Mutating a minibinder against a MarR-type protein

The target is an HTH marR-type domain-containing protein from Actinomycetes.

Target sequence: MPQSENAGKASRKPTPDELEVAGLVPLLEPFYRGSVVRDLMPEPLRGVMEAHGLTPRHGAVLPQLLAGQPLAVSEIARRLQVSLSTASELVGALSRAGIVDRVEDQANRRRVLVSLAEEYRLPLEAFIVRRIEPLLRALEGLSPDERAGFLTGLTAWVREVQK

Starting binder sequence: MPTPEEKEEQREFAEFMKRVALQAMDDAIEEYRKGEISESQYIFIMAYWKAVLLKALFYLLFLQ

A model of the two together, with the target as the first chain:
């Protein structure tokens, strides 16, 4: 594999302003410190999931149900990008733990619809708001032009990481 | 202290949540365009999934 010294032109040296921004990123680490797994669920729900041996992938089902409308298992599979059999297994385990309810679709009796059990809806919604609250407070201090710039920059950054 | 296996599982879950968040954002855009969710629902759902995406990205870049 040739080559690396010609790569002296492959990347540019960051400017002082760019280094300042990059230096802020590690400072966000305490907000996101810890396992991705443990930071996704509020305490009451996490306790139930742990008691039933449920995994973080089971937890990924729950935000799909936040809009309040029931979803077919096939739609959950599509949203999670997993097989129908995997989604069915996740939903079944969540139902046995009492975290979701399964009901027959009146319009299509071969189809099962899934909804979040009522007792977990408000705790999950509150937890979600709390997780974004520092960002919301930061945005409150910005002008509309500054918010637009922040969104543009963050969006560009996300797209670069997606490559 | 996480084992190498536990670190790999966490990395795989972060990649999974990144993909799920991107899909959820695309779905919310389409649902809002179709009038299937309200503006307030759309804003809330988008804020949530952007935060999930950011968390996954920070893990993949800094915490592995």
């Amino acid at each position: 594999m040739p080559q690396s010294e010609n790569a002296g032109k492959a990347s540019r040296k960051p400017t002082p302003d760019e280094l300042e921004v990059a230096g802020l990123v590690p400072l966000l680490e305490p907000f996101y410190r810890g396992s991705v797994v443990r930071d996704l669920m509020p305490e009451p729900l996490r306790g139930v999931m742990e008691a039933h041996g449920l995994t973080p992938r089971h937890g990924a089902v729950l935000p799909q149900l936040l809009a309040g409308q029931p979803l077919a298992v096939s739609e959950i599979a599509r949203r999670l990008q997993v097989s129908l059999s995997t989604a069915s297994e996740l939903v079944g385990a969540l139902s046995r733990a009492g975290i979701v309810d399964r009901v027959e679709d009146q319009a299509n009796r071969r189809r099962v619809l899934v909804s979040l059990a009522e007792e977990y809806r408000l705790p999950l919604e509150a937890f979600i708001v709390r997780r974004i609250e520092p960002l919301l407070r930061a945005l409150e201090g910005l002008s509309p032009d500054e918010r637009a710039g922040f969104l543009t920059g963050l969006t560009a950054w996300v797209r670069e990481v997606q490559k | 202290m996480p084992t190498p296996e536990e670190k790999e599982e966490q990395r795989e879950f972060a990649e999974f949540m990144k993909r799920v968040a991107l899909q959820a954002m695309d779905d919310a855009i389409e649902e809002y365009r179709k009038g299937e969710i309200s503006e307030s629902q759309y804003i809330f759902i988008m804020a949530y999934w952007k935060a999930v995406l950011l968390k996954a990205l920070f893990y993949l870049l800094f915490l592995q």

All structures here are computed, and every verdict on binding comes from a prediction about the interface, not a measurement.

Round 1 tests E12Q/Q23E in the binder's first helix. Glu12 has no steady contact, and Gln23 grazes target Arg78, Arg79 and Gln81. There is reason to expect that the pair makes binding much weaker. The variant cannot be placed reliably on the target. An acid near two arginines looks attractive, so the contacts do not explain this.

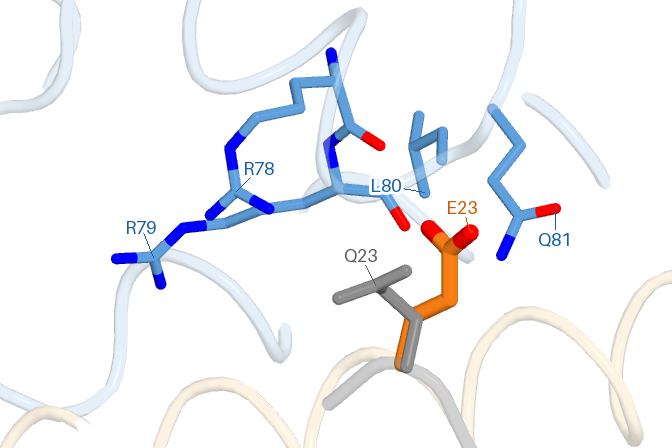
Q23E laid onto the earlier pose near target Arg78, Arg79 and Gln81, with the old side chain gray, the new one orange and target residues blue. The close-ups each come from a single predicted structure, whose polar contacts are dashed; only those that persist from model to model count as bonds in the text.

Round 2 makes Q41R/W49Y/A51V in the second helix. Gln41 hydrogen-bonds to the backbone of target Ala67, Trp49 lies against target Pro63 and Gln64, and Ala51 just reaches target Ile132. Once these mutations are introduced, the predicted interaction strengthens, and all three are carried forward. Arg41 rests on Ala67, Tyr49 hydrogen-bonds to Gln64, and Val51 meets target Ile132 and Leu135. The polar bond and fuller hydrophobic packing may both help, though neither is tested alone.

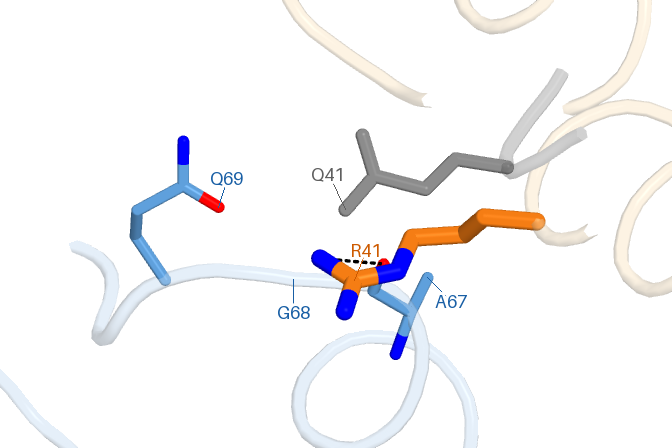
Q41R beside target Ala67, Gly68 and Gln69.

Round 3 tries F16L/E31K/L57A. Phe16 sits against target Arg57, Ala60 and Leu80, Glu31 forms a salt bridge with target Arg79, and Leu57 contacts target Leu154, Val158 and Val161. In this variant, predicted recognition is far poorer than in the best design so far. No dependable complex emerges. Shrinking two hydrophobic side chains and reversing a paired charge could each contribute.

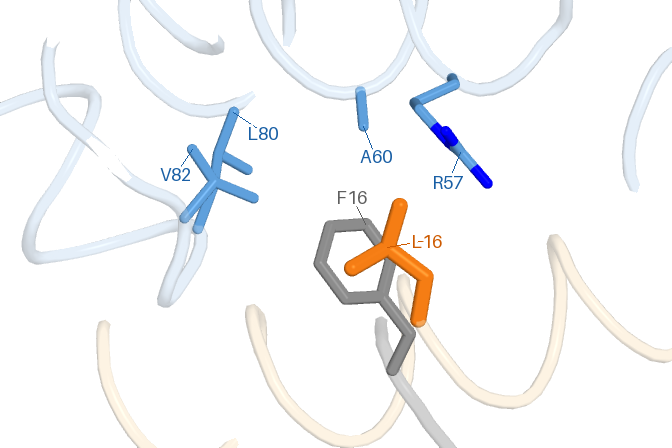
F16L with target Arg57, Ala60, Leu80 and Val82.

Round 4 brings V20M/I45W/Y49Q. Val20 touches target Leu80, Ile45 touches target Ala67, and Tyr49 bonds to target Gln64. We can expect these mutations to make binding much weaker. The binder's placement becomes uncertain. Methionine and tryptophan may crowd their sites, while glutamine offers hydrogen bonding without tyrosine's ring.

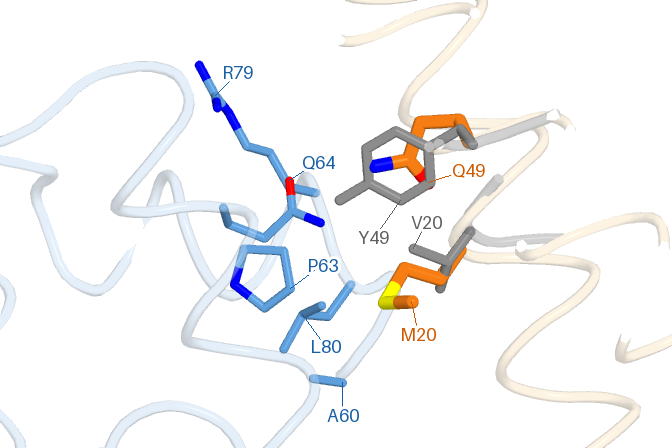
V20M and Y49Q near target Pro63, Gln64 and Leu80.

Round 5 is E31A/F62K. Glu31 pairs with target Arg79, and Phe62, near the binder's C-terminus, leans on target Val25. With these mutations in place, the modelled interaction weakens sharply, leaving no trustworthy pose. Losing the salt bridge or bringing a charge to a hydrophobic contact could be responsible.

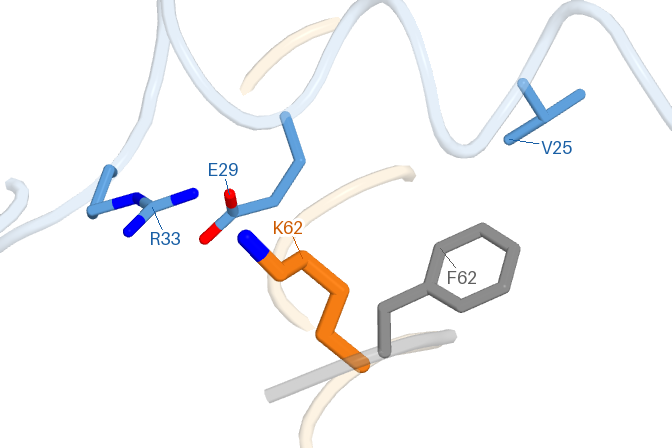
F62K laid onto the earlier pose near target Val25, Glu29 and Arg33.

Round 6 combines M17F/A24V/L63I. Met17 contacts target Ala60, Ala24 brushes target Gln64, and Leu63 has no regular partner. Computed recognition in this variant falls far below that of the best design so far. Its position on the target is unresolved. Perhaps a rigid ring and a branched valine fit poorly where a flexible methionine and a small alanine sat.

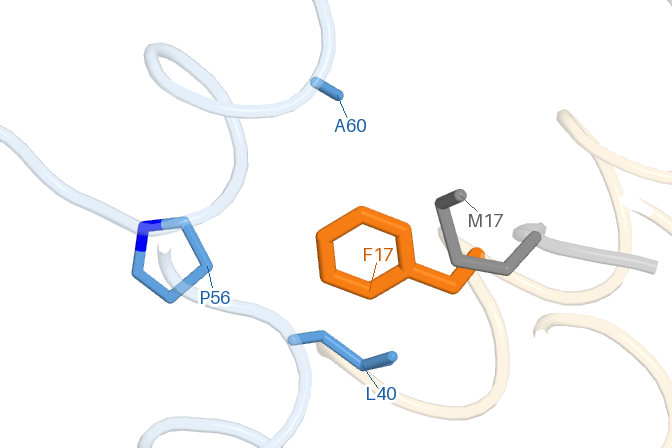
M17F with target Leu40, Pro56 and Ala60.

Round 7 tests R41Q/K50G/L63S. Arg41 rests on target Ala67, Lys50 lightly touches target Leu135, Leu151 and Leu154, and Leu63 makes no lasting contact. There is reason to expect binding that is about as strong as before, and the mutations are not kept. Gln41 regains its bond to the Ala67 backbone, Gly50 and Ser63 hold no steady contacts, and binder Gln10 and Phe13 gain contacts in the target's Ser35 to Val37 stretch. This suggests that Arg41, Lys50 and Leu63 are not essential.

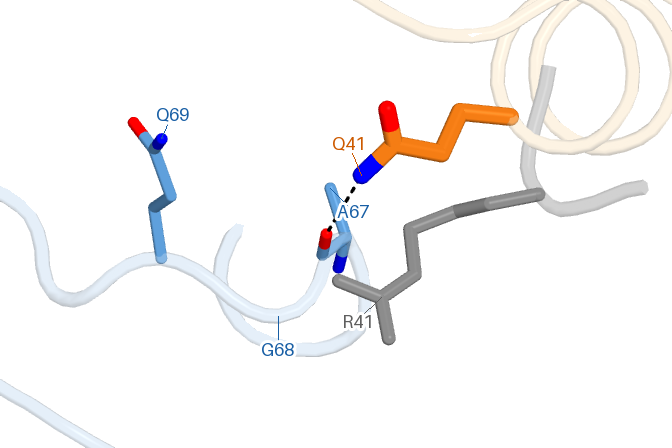
R41Q beside target Ala67, Gly68 and Gln69.

Round 8 makes Q10N/Y49L. Gln10 skims target Val36, and Tyr49 hydrogen-bonds to target Gln64. Once both are replaced, the predicted interaction weakens greatly. The model finds no convincing arrangement. Leucine lacks both the ring and the hydroxyl, making position 49 the likelier cause.

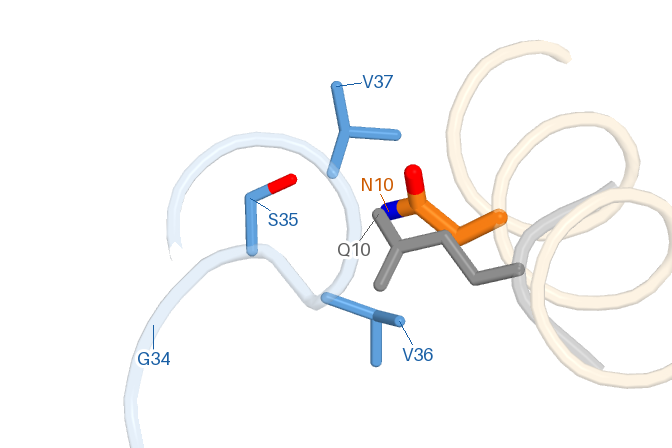
Q10N near target Ser35, Val36 and Val37.

Round 9 tries V20S/Q23L/L54M. Val20, Gln23 and Leu54 lie against target Leu80, Arg79 and Leu154, respectively. In this variant, predicted recognition is much poorer than in the best design so far, with no reliable docking. Serine may be too small and polar for Leu80. Both replacements of Val20 fare badly, but always alongside other mutations.

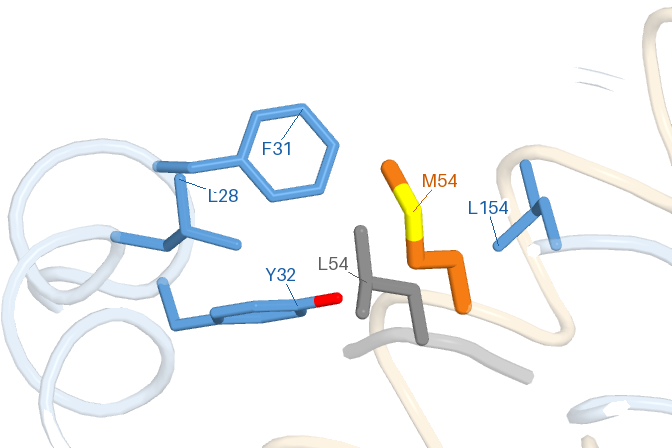
L54M among target Leu28, Phe31, Tyr32 and Leu154.

Round 10 is A47E/F62Y. Ala47 nestles against target Ile132 and Leu136, and Phe62 against target Val25. The expectation is that these mutations make binding far weaker. The complex is no longer modelled with confidence. Burying a carboxylate among hydrophobic residues is probably costly, and tyrosine's hydroxyl may add to the penalty.

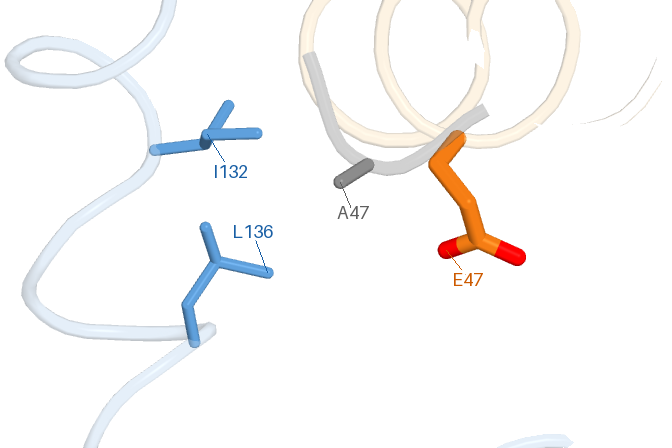
A47E facing target Ile132 and Leu136.

Round 11 pairs F16N/L57M. Phe16 covers target Arg57, Ala60 and Leu80, while Leu57 meets target Leu154, Val158 and Val161. Once the pair is introduced, the computed interaction weakens severely, and the binder has no clear seat. Asparagine gives up a broad nonpolar surface, which seems more disruptive than exchanging leucine for methionine.

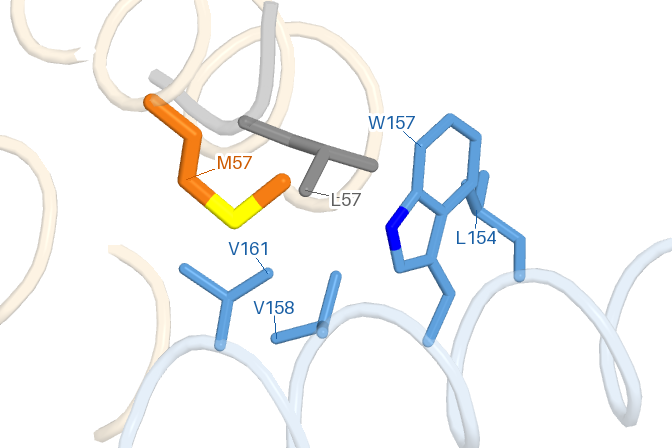
L57M with target Leu154, Trp157, Val158 and Val161.

Round 12 makes R41K/L53A. Arg41 contacts target Ala67, and Leu53 contacts target Val158. In this variant, predicted recognition is poorer than in the best design so far. Lys41 still reaches Ala67, but Ala53 loses hold of Val158, and a few other contacts rearrange. The missing leucine packing is the more plausible cause.

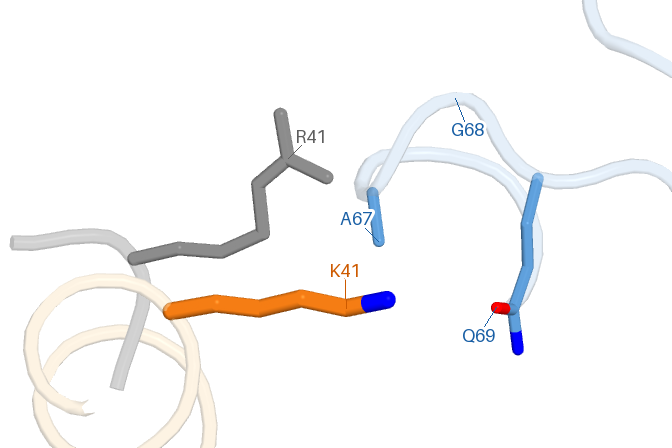
R41K beside target Ala67, Gly68 and Gln69.

Round 13 tests Y49V/L63F. Tyr49 bonds to target Gln64, whereas Leu63 has no steady partner. There is reason to expect that this makes binding much weaker. Val49 makes no stable contact, binder Met17 leaves target Ala60, and Phe63 picks up target Glu29. That peripheral gain apparently cannot offset the losses.

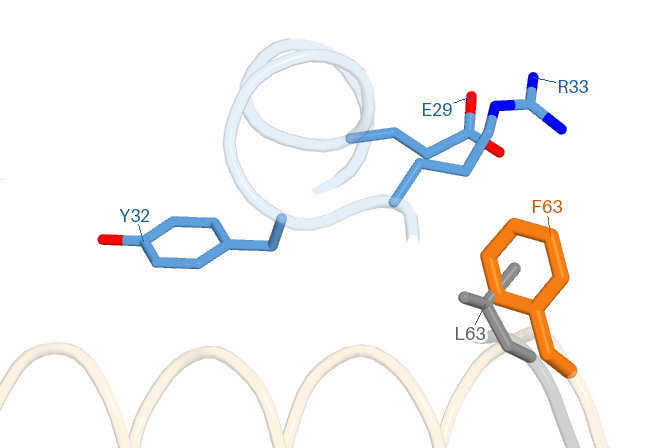
L63F near target Glu29, Tyr32 and Arg33.

Round 14 tries A47I/Y49E. Ala47 touches target Ile132 and Leu136, and Tyr49 bonds to target Gln64. After these mutations, the predicted interaction weakens greatly. Ile47 reaches target Leu135, Leu136 and Leu139, but Glu49 finds no steady partner. Binder Met17, Tyr48 and Phe58 lose contact with target Ala60, Pro63 and Leu28, respectively. Four nonaromatic replacements at position 49 have now fared badly, suggesting that a ring matters there, although none was tested alone.

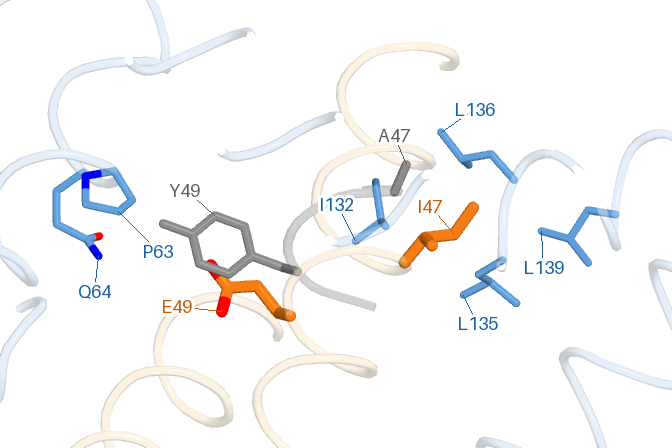
A47I and Y49E with target Pro63, Gln64, Ile132, Leu135, Leu136 and Leu139.

Round 15 is E12R/K18Q. Glu12 only brushes target Arg57, and Lys18 only brushes target Gln162. Modelled recognition in this variant is far poorer than in the best design so far, and no credible pose appears. Repulsion from Arg57 is possible, but such light contacts explain little.

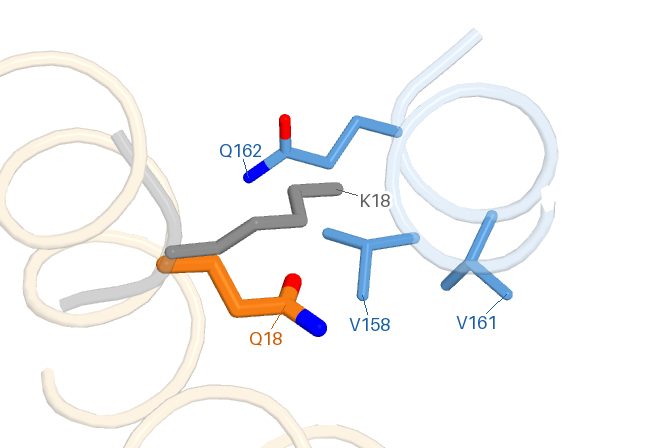
K18Q near target Val158, Val161 and Gln162.

Round 16 combines Y48I/L57W/L63M. Tyr48 spans target Pro63, Ile128 and Ile132, Leu57 meets target Leu154, Val158 and Val161, and Leu63 has no consistent contact. We can expect these mutations to make binding much weaker. The binding geometry is left in doubt. Isoleucine may be too short to span the tyrosine's site, and tryptophan may not fit the leucine's.

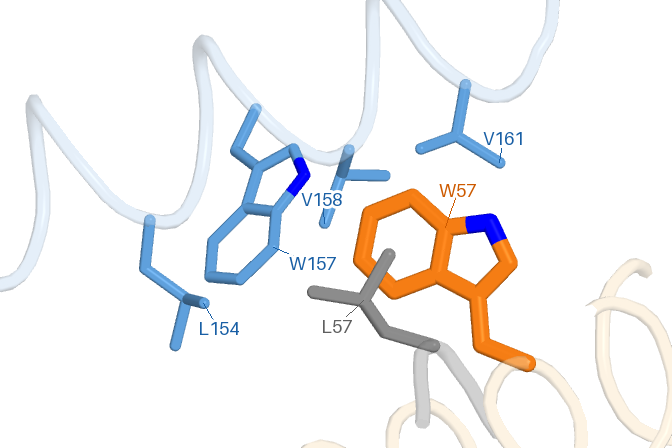
L57W with target Leu154, Trp157, Val158 and Val161.

Round 17 makes Y42F/K55E. Tyr42 has no steady contact, while Lys55 lies on target Tyr32 and forms a salt bridge with target Asp39. Once these mutations are introduced, the predicted interaction strengthens, and both are kept. Phe42 still has no regular partner. Glu55 stays on Tyr32 and now pairs with target Arg131. Lys55 sat near that arginine in the starting design, so the reversal probably turns a repulsion into an attraction, though its effect is not isolated.

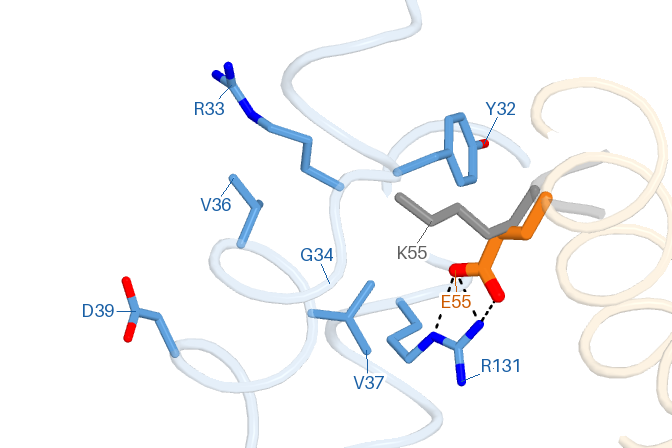
K55E with target Tyr32, Asp39 and Arg131.

Round 18 tests D26A/K50L. Asp26 has no lasting contact, and Lys50 grazes target Leu151 and Leu154. In this variant, predicted recognition improves over the best design so far, and both mutations are kept. Leu50 settles against Leu154, Ala26 lightly touches target Val158 and Gln162, and the binder shifts. Binder Leu22 gains target Val161, and binder Met25 gains Leu154 and Val158. Binder Gln23 and Glu31 let go of target Arg79, and binder Leu57 leaves Val158. Removing two charges may let the binder lie closer to this hydrophobic helix.

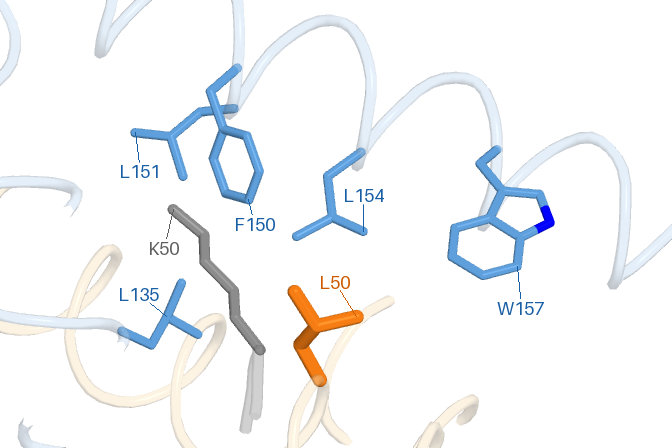
K50L among target Leu135, Phe150, Leu151, Leu154 and Trp157.

The best design overall carries D26A/Q41R/Y42F/W49Y/K50L/A51V/K55E. Its interface is modelled with confidence, and its predicted binding is far better than that of the starting design.

Final binder sequence: MPTPEEKEEQREFAEFMKRVALQAMADAIEEYRKGEISESRFIFIMAYYLVVLLEALFYLLFLQ

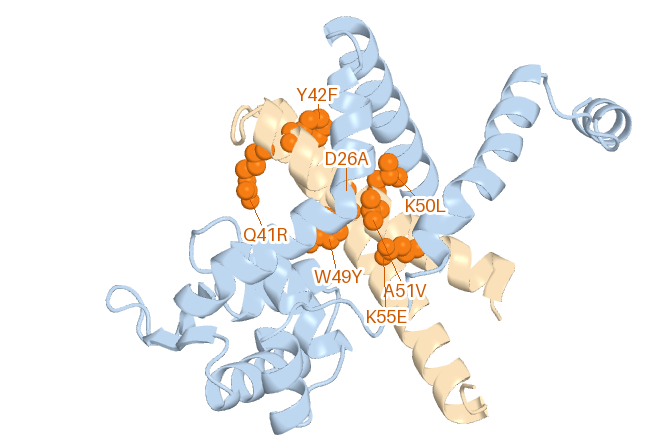
The final complex, with the target pale blue, the binder pale orange and side chains that differ from the start as orange spheres.

The predictions favor a largely hydrophobic binder surface. Phe13, Phe16, Met17 and Val20 together cover target Pro56, Arg57, Ala60 and Leu80. Phe44, Ala47, Tyr48 and Val51 engage the target helix running through Ile128 to Leu135, and Phe58 meets target Tyr32. Nonpolar side chains at binder positions 22, 25, 29, 42, 43, 46 and 50 line the target helix bearing Leu151, Leu154, Val158 and Val161.

The favored polar contacts join binder Tyr49 to target Gln64, and binder Asp27 and Glu55 to target Arg78 and Arg131. The salt bridge to target Arg79 appears dispensable in the final pose, and binder position 41 seems to accept arginine or glutamine.

The predictions disfavor a nonaromatic residue at binder position 49, a smaller one at 16, 48 or 53, a charge at 47, and the replacements tried for Val20, Leu57 and Phe62. Because every round changes several residues, these preferences remain inferences.